The binder covers a patch of helices, loops and a short strand on its target, a bacterial glycosyltransferase subfamily 4-like N-terminal domain-containing protein. All structures and outcomes here are computed predictions, unchecked by experiment.

Target sequence: MNVGIDISQVVYEGTGVGRYVREMVKQIIQLDTNNTYVLFGSSLRQRNKLETFCDEVKNSNPSVKTVIISLPPTILDWLWNILHIIPIPWFTGPLDVFWSSDWTQPPLGKGVRGITTIHDVSFLHYPESFDKTIISVQNHRLKWAKRECQHFLCDSEATKRDAEKLLHIDPSRLSVIYPGYSSALNT

Starting binder, a 90-residue helical minibinder: EDDFKALFKFFADKDIMYDMFSKLFGGGVSDDPFEFVKKALKYTKDNTDDKDLMKEKRDALKSTYKKAKKKGLLTEKKEERFFKLFKVLE

Predicted structure:
């Protein structure tokens, strides 16, 4: 299968999400030899960090394809979360599966199955503690992800319970993957 | 807010999107970055029969336009380009 992964969050060094994406991608590429991987990343200001990570991955597995573009997160939010236009295969080429980031949900295109990660739903528990922009982005992104993705990955059992109860996602579409494990992708 | 300014920076920095869009749709893309978005909207409209979904896209575009207009971010040329985008979604 052709498997696309949005690695844009790796530019946020020192964050939990950035570490999660880095470690998860490295493990998948190392363990899975049956699929073709296309790493997609977008950053206007930190493109060099995407390039460095992509070079590291390609040195360890030269069969991995990479696509890096220079769109800032605000433009991708507008195109993907708000208008929901420009399917991800326009950037990556043909895909069977796309694993979107926790910030944007592109239209997947015909025949592409979607996976996305839910790291945290604290903005639903404590909306007063979050910037209005963060809440808006997550609400718009999750609206499309709920309609179009087949499966959701959570990084804790607490997040999985919250996704079921607060986002109303069927538990059969939810799995927990801890940082450093990729059991959902090994099966 | 800066969302609308980011949009116009995207139109000025079109090379990656223009190249990919030209390959996918077989050329005919102008140098105008609004034509790129217009063709993407037309592609979306032509590939869905869901009228409620298309209404959501029209409403999202209308909200973007109203915010930009309230903030004084629209020139006459940019406003005309927005109206061309609305026409695609009619």
């Amino acid at each position: 299968m052709n498997v696309g992964i949005d690695i844009s969050q790796v530019v946020y060094e020192g964050t939990g999400v950035g570490r999660y994406v880095r470690e998860m991608v490295k493990q998948i590429i190392q363990l899975d030899t049956n699929n073709t991987y296309v790493l997609f990343g977008s950053s206007l200001r930190q493109r060099n960090k995407l390039e460095t990570f992509c070079d590291e991955v390609k040195n360890s597995n030269p069969s991995v394809k990479t696509v890096i573009i220079s769109l800032p997160p605000t433009i991708l939010d507008w195109l993907w979360n708000i208008l929901h236009i420009i399917p991800i295969p326009w950037f990556t080429g043909p895909l069977d599966v796309f694993w979107s980031s926790d910030w944007t949900q592109p239209p997947l295109g015909k025949g592409v199955r979607g996976i996305t990660t839910i790291h945290d739903v604290s903005f639903l528990h404590y909306p007063e503690s979050f910037d209005k922009t963060i809440i808006s982005v997550q609400n718009h992104r999750l609206k499309w992800a709920k309609r179009e993705c087949q499966h959701f990955l959570c990084d804790s059992e607490a997040t999985k319970r919250d996704a079921e109860k607060l986002l109303h996602i069927d538990p059969s579409r939810l799995s927990v993957i801890y940082p450093g494990y990729s059991s959902a992708l090994n099966t | 807010e800066d969302d609308f300014k980011a949009l116009f920076k995207f139109f000025a920095d079109k090379d990656i999107m223009y190249d990919m869009f030209s390959k996918l749709f077989g050329g005919g893309v102008s140098d105008d970055p609004f034509e790129f978005v217009k063709k993407a909207l037309k592609y979306t409209k032509d590939n869905t029969d869901d009228k409620d979904l298309m209404k959501e896209k029209r409403d999202a575009l209308k909200s973007t336009y109203k915010k930009a207009k309230k903030k004084g971010l629209l020139t006459e040329k940019k406003e005309e380009r927005f109206f061309k985008l609305f026409k695609v979604l009619e």

Each mutant is made from, and compared with, the parent sequence, meaning the best design so far. The starting binder has no reliable placement on the target, so its residues have no contacts to report.

The first mutant changes Phe21 to Leu in helix 2 and Glu56 to Leu in helix 4. It is a weaker predicted hit than the parent sequence. Its position is also uncertain, so no contact explains the drop.

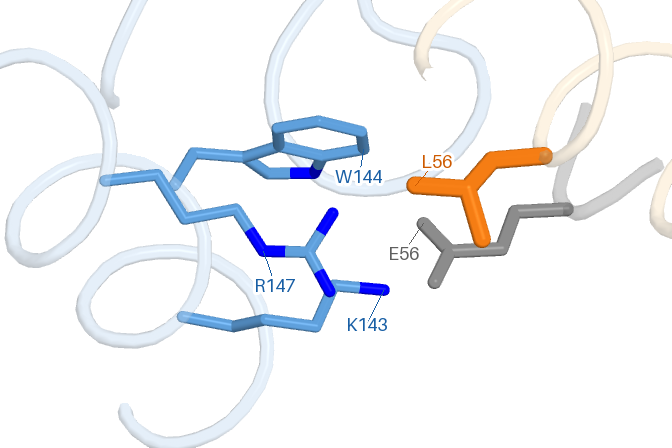
Glu56 to Leu near target Lys143, Trp144 and Arg147, with the old side chain gray, the new one orange and target residues blue. Here and below, any dashes link polar atoms that lie close in one sampled model; the text counts only contacts that most of the models share.

The next combines Asp13 to Lys in a loop, Phe36 to Tyr in helix 3, and Glu56 to Gln and Leu61 to His in helix 4. Interaction with the target is predicted to be disfavoured, and no dependable interface appears.

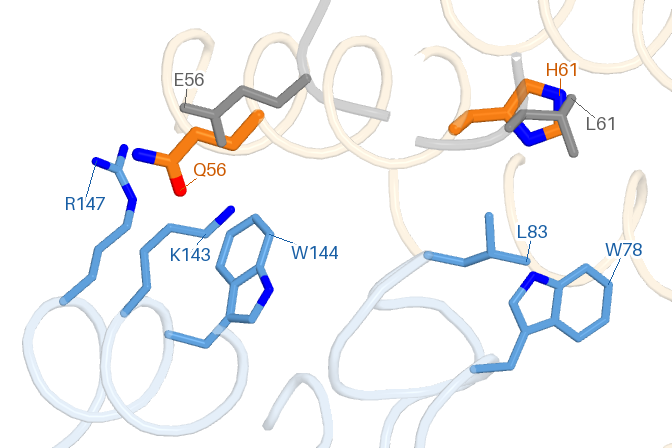
Glu56 to Gln and Leu61 to His, with target Trp78, Leu83, Lys143 and Arg147.

With Ala6 to Leu in helix 1 and Thr44 to Met in helix 3, the modelled association seems to deteriorate. These larger, greasier side chains leave the placement unresolved.

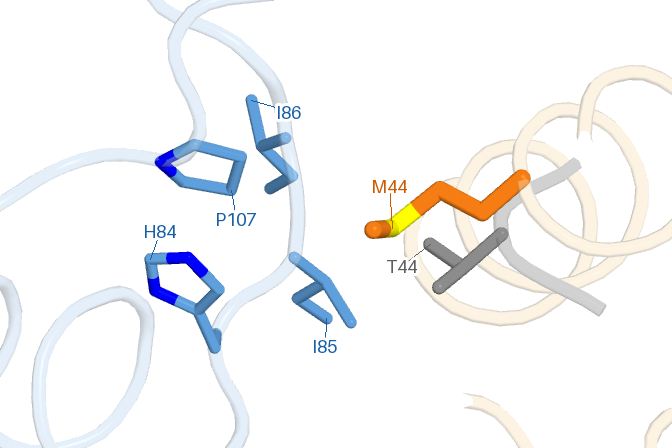
Thr44 to Met beside target His84, Ile85, Ile86 and Pro107.

Following Phe10 to Met in helix 1, Ile16 to Trp in helix 2, and Glu56 to Tyr and Ala60 to Tyr in helix 4, the binder is expected to bind more weakly. The added aromatics find no definite site.

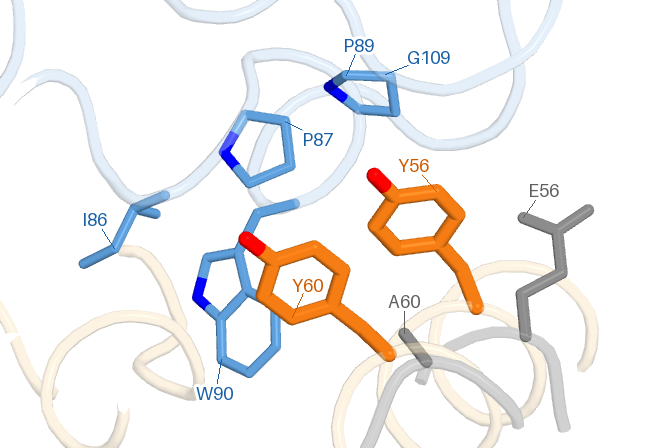
Glu56 to Tyr and Ala60 to Tyr, superimposed near target Ile86, Pro87 and Trp90.

Pairing Phe21 to Met with Glu56 to Tyr gives a weaker predicted hit, again without contacts to interpret.

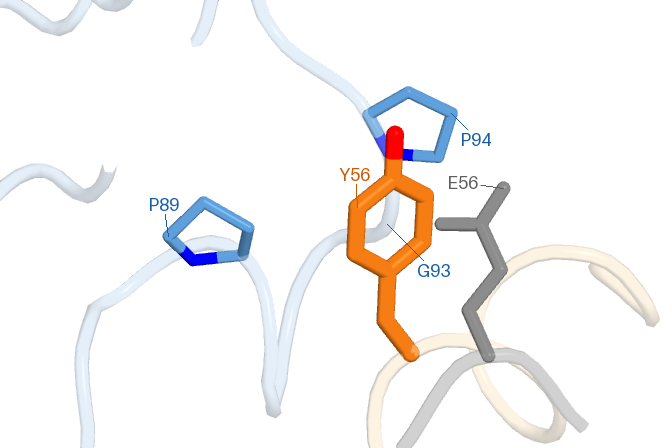
Glu56 to Tyr, superimposed near target Pro89, Gly93 and Pro94.

Under Leu7 to Ile in helix 1 and Ala40 to Val in helix 3, the computed interaction is disfavoured. Both introduce beta-branching, which helices tolerate less well, but the binder remains unplaced and the cause unclear.

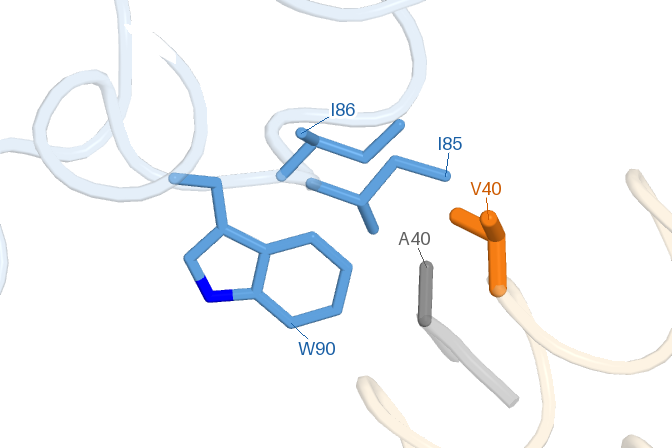
Ala40 to Val beside target Ile85, Ile86 and Trp90.

With Phe10 to Ile, Phe36 to Tyr, Glu56 to Trp and, also in helix 4, Lys57 to Ile, the predicted association seems to worsen. Trading two charges for hydrophobic groups yields no settled interface.

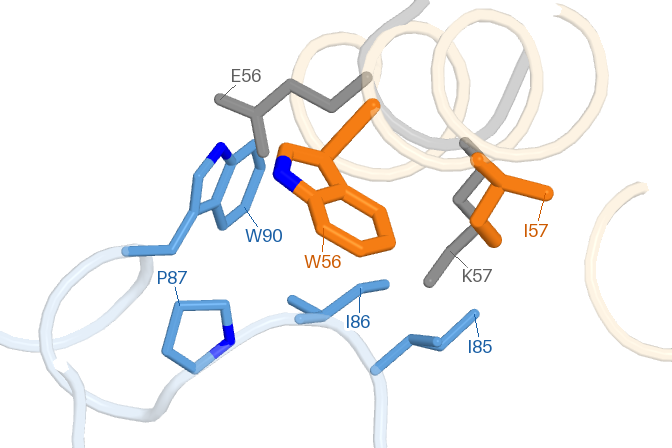
Glu56 to Trp and Lys57 to Ile, superimposed near target Ile85, Ile86 and Trp90.

Following Leu24 to Met, in the loop after helix 2, and Leu61 to Phe, the binder is predicted to bind about as strongly as before. Its position stays in doubt, and the starting binder remains the parent sequence.

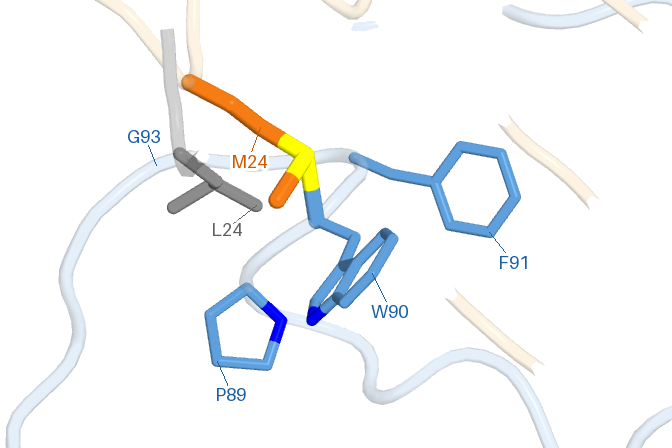
Leu24 to Met, superimposed near target Pro89, Trp90 and Phe91.

The binder with Lys23 to Val in helix 2 and Lys57 to Arg is a stronger predicted hit and becomes the parent sequence. It now has a defined pose. Arg57 hydrogen-bonds to the backbone of target His84 and rests against target Ile85, while Val23 makes no lasting contact. Arginine's reach and multiple donors plausibly anchor it to this target loop, though neither edit is tested alone.

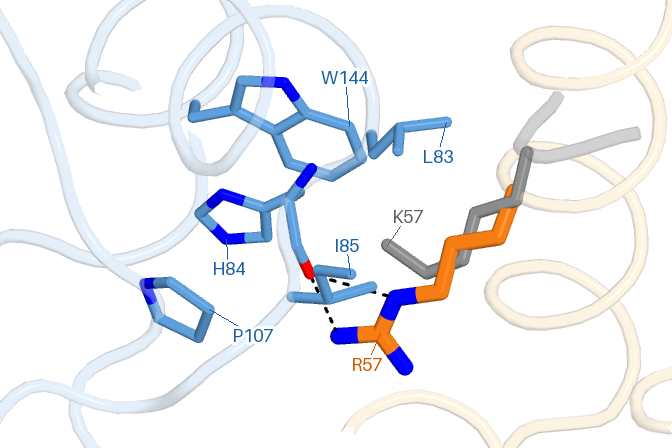
Lys57 to Arg beside target Leu83, His84 and Ile85.

Gly26 to Gln and Gly28 to Phe replace loop residues that have no steady hold on the target. Interaction is predicted to be disfavoured, and the pose becomes uncertain again. The loop may need glycine's backbone freedom.

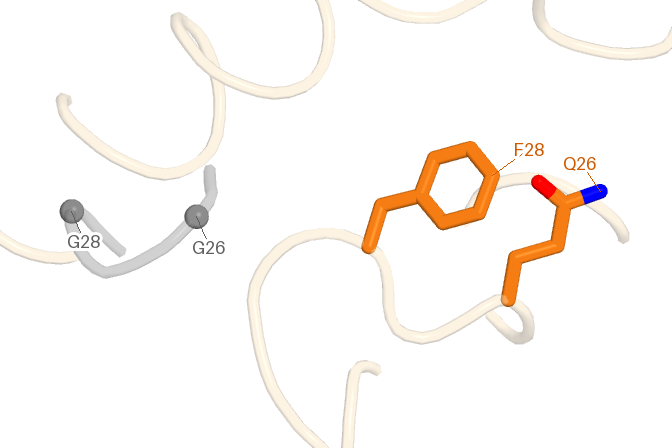
Gly26 to Gln and Gly28 to Phe, superimposed with no target residue close enough to draw.

Another mutant carries Leu7 to Ile, Met17 to Phe in helix 2, Leu24 to Gly and Phe36 to Leu. Leu7 and Met17 lack steady contacts, Leu24 lies against target Ser70, and Phe36 meets target Ile86. The modelled association seems to improve, and all four edits enter the parent sequence. The binder shifts: Ile7 meets target Ile75 and Trp78, Leu36 spans target Ile86 and Trp90, Gly24 grazes target Ile68, and Phe17 stays uninvolved. Binder Phe21, Lys39 and Ala40 gain contacts with target Phe91, Trp90 and Ile85 respectively, while binder Ala60 leaves target Leu83. Broader hydrophobic coverage may explain the gain. Ile7 also appeared in an earlier weaker mutant, so context probably matters.

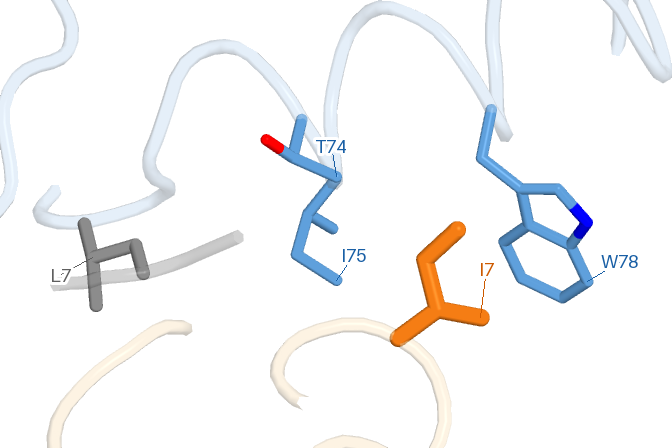
Leu7 to Ile, superimposed beside target Thr74, Ile75 and Trp78.

Met20 to Glu alters a helix 2 residue that brushes target Leu44, Ser70 and Leu71. With it come Ala40 to Phe, Leu41 to Pro and Tyr43 to Leu in helix 3, where the old residues together cover target Ile85, Ile86, Pro87 and Trp90. Following these edits, the binder is expected to bind far more weakly, and its placement becomes unreliable. Proline may break the helix, phenylalanine may crowd the interface, and glutamate brings charge near leucines.

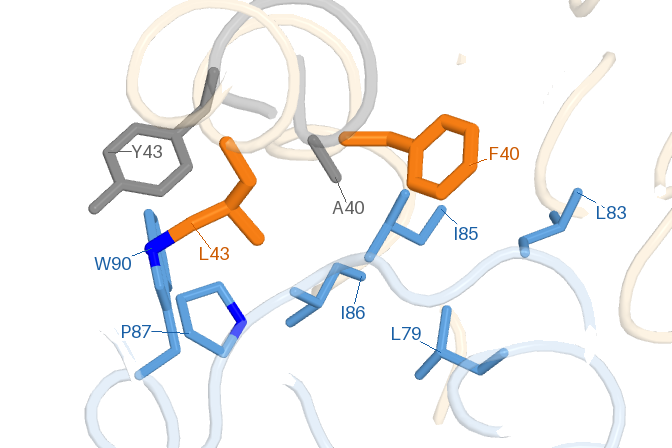
Ala40 to Phe and Tyr43 to Leu, with target Ile85, Ile86, Pro87 and Trp90.

Tyr43 to Ala removes a ring lying against target Pro87 and Trp90, and Leu61 to Ile changes a residue just reaching target Leu83. This mutant is a weaker predicted hit. Ile61 sits more firmly against target Leu83, but Ala43 loses its grip. The pose shifts, and binder Ile7, Phe10 and Phe11 lose contacts at target Ile75 and Trp78. New contacts from binder Phe4, Phe21 and Phe25 apparently do not compensate.

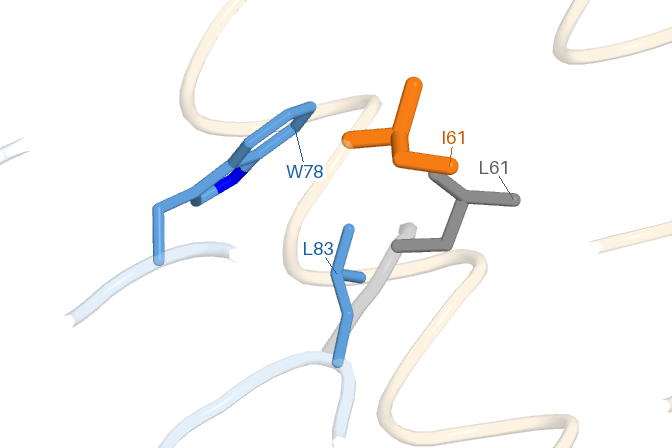
Leu61 to Ile beside target Trp78 and Leu83.

Ala6 to Ile enlarges a residue touching target Ile75, and Glu56 to Lys reverses a charge paired with target Lys143. The computed interaction is strongly disfavoured, and no trustworthy pose remains. Lysine is likely repelled by target Lys143 and Arg147, and isoleucine may be too bulky. Every mutant replacing Ala6 or Glu56 has fared worse, though always with other edits.

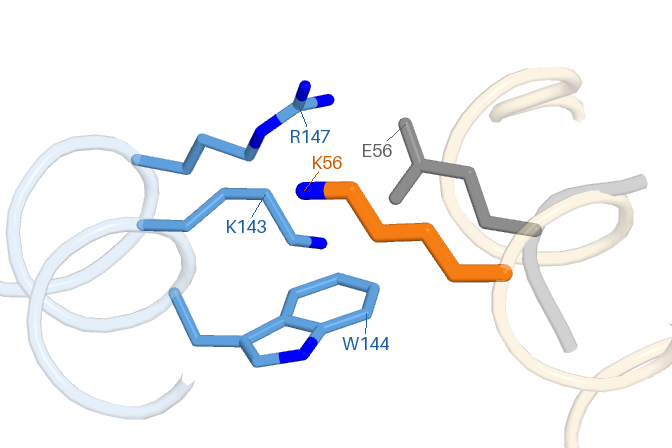
Glu56 to Lys, superimposed near target Lys143, Trp144 and Arg147.

Asp3 to Glu, in helix 1, and Thr44 to His alter residues with only glancing contacts, the first with target Thr74 and the second with target His84 and Ile85. The predicted association seems to improve greatly, giving a new parent sequence. Glu3 remains peripheral, but His44 nestles against target Ile85, Pro87 and Pro107 and hydrogen-bonds to the backbone of target Ile86. Elsewhere, binder Asp19 gains a salt bridge to target Arg47 and a hydrogen bond to target Ser70, and binder Met20 reaches target Ile69. Binder Phe21 and Leu53 release target Phe91 and Arg147 respectively. Histidine is the likelier contributor, offering both a flat ring and a hydrogen-bond donor, which the methionine tried earlier lacks.

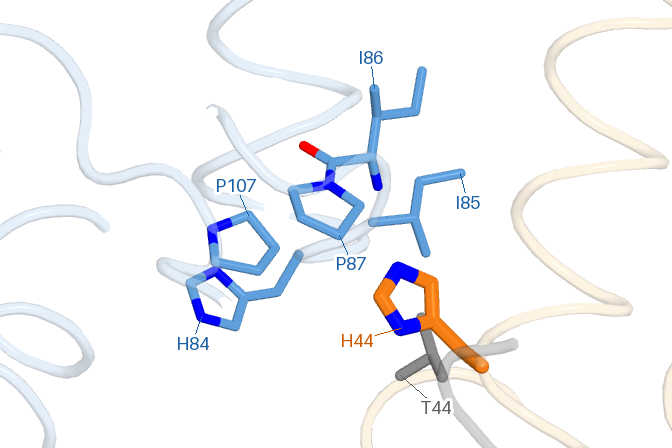
Thr44 to His among target Ile85, Ile86, Pro87 and Pro107.

Gly28 to Phe returns alongside Lys87 to Glu in helix 5, both at positions without steady target contacts. The binder is predicted to bind more weakly. Phe28 reaches target Trp90 and Glu87 stays uninvolved, but binder Met20 loses target Ile69 and binder Ala40 loses target Ile86. Replacing the loop glycine may again disturb the fit.

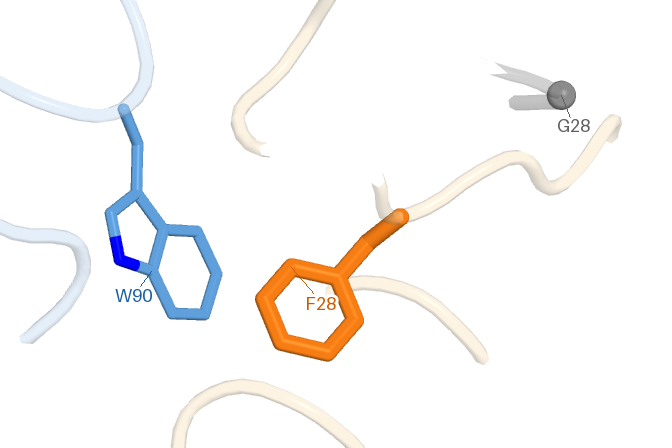
Gly28 to Phe, superimposed beside target Trp90.

A further mutant combines Glu3 to Asp, Phe11 to Ile in helix 1, Asp19 to Asn in helix 2 and Leu36 to Thr. Glu3 skims target Thr74, Phe11 meets target Trp78, Asp19 bonds to target Arg47 and Ser70, and Leu36 covers target Ile86 and Trp90. It is a weaker predicted hit. Asp3 and Ile11 keep their partners, but neutral Asn19 loses both bonds and the smaller Thr36 hardly reaches its patch. Binder Met20 and Phe25 also lose contacts, while binder Phe21 gains target Leu71. Lost charge pairing and thinner packing are plausible causes.

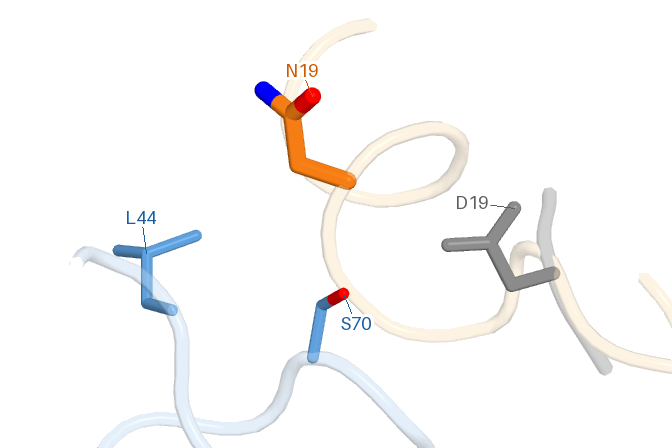
Asp19 to Asn, superimposed near target Leu44 and Ser70.

The best design overall is the Asp3 to Glu and Thr44 to His mutant, which also inherits Leu7 to Ile, Met17 to Phe, Lys23 to Val, Leu24 to Gly, Phe36 to Leu and Lys57 to Arg. It is predicted to bind far better than the start, with a confidently modelled interface.

Final binder: EDEFKAIFKFFADKDIFYDMFSVGFGGGVSDDPFELVKKALKYHKDNTDDKDLMKERRDALKSTYKKAKKKGLLTEKKEERFFKLFKVLE

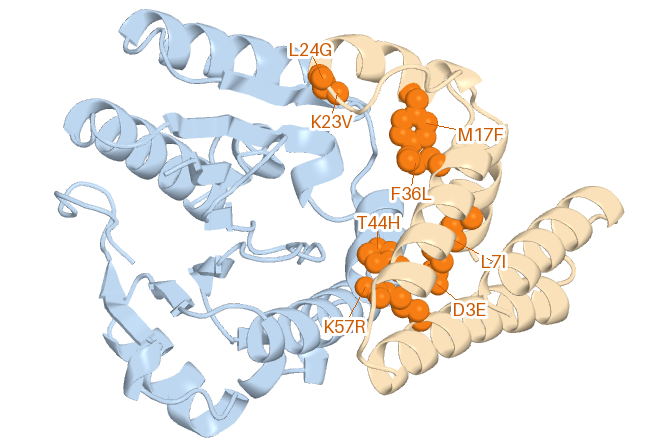
The final complex, with the target pale blue, the binder pale orange and side chains differing from the start as orange spheres.

The predictions favour broad hydrophobic cover of this target. Binder Ala6, Ile7, Phe10 and Phe11 cover target Leu71, Thr74, Ile75 and Trp78, and binder Thr64 hydrogen-bonds to that tryptophan. Binder Met20, Phe25, Leu36, Ala40, Leu41 and Tyr43 cover target Ile69, Ile85 to Pro87, Trp90 and Phe91, while binder Ala60 and Leu61 meet target Leu83.

They also favour polar anchors: binder His44 and Arg57 bonding to the target backbone at Ile86 and His84, an acid at binder position 19 for target Arg47, and another at 56 for target Lys143 and Arg147. On evidence from combined edits, they argue against losing those acids, enlarging binder Ala6 or Ala40, shrinking Tyr43, making position 36 polar, replacing Gly28 or putting proline in helix 3.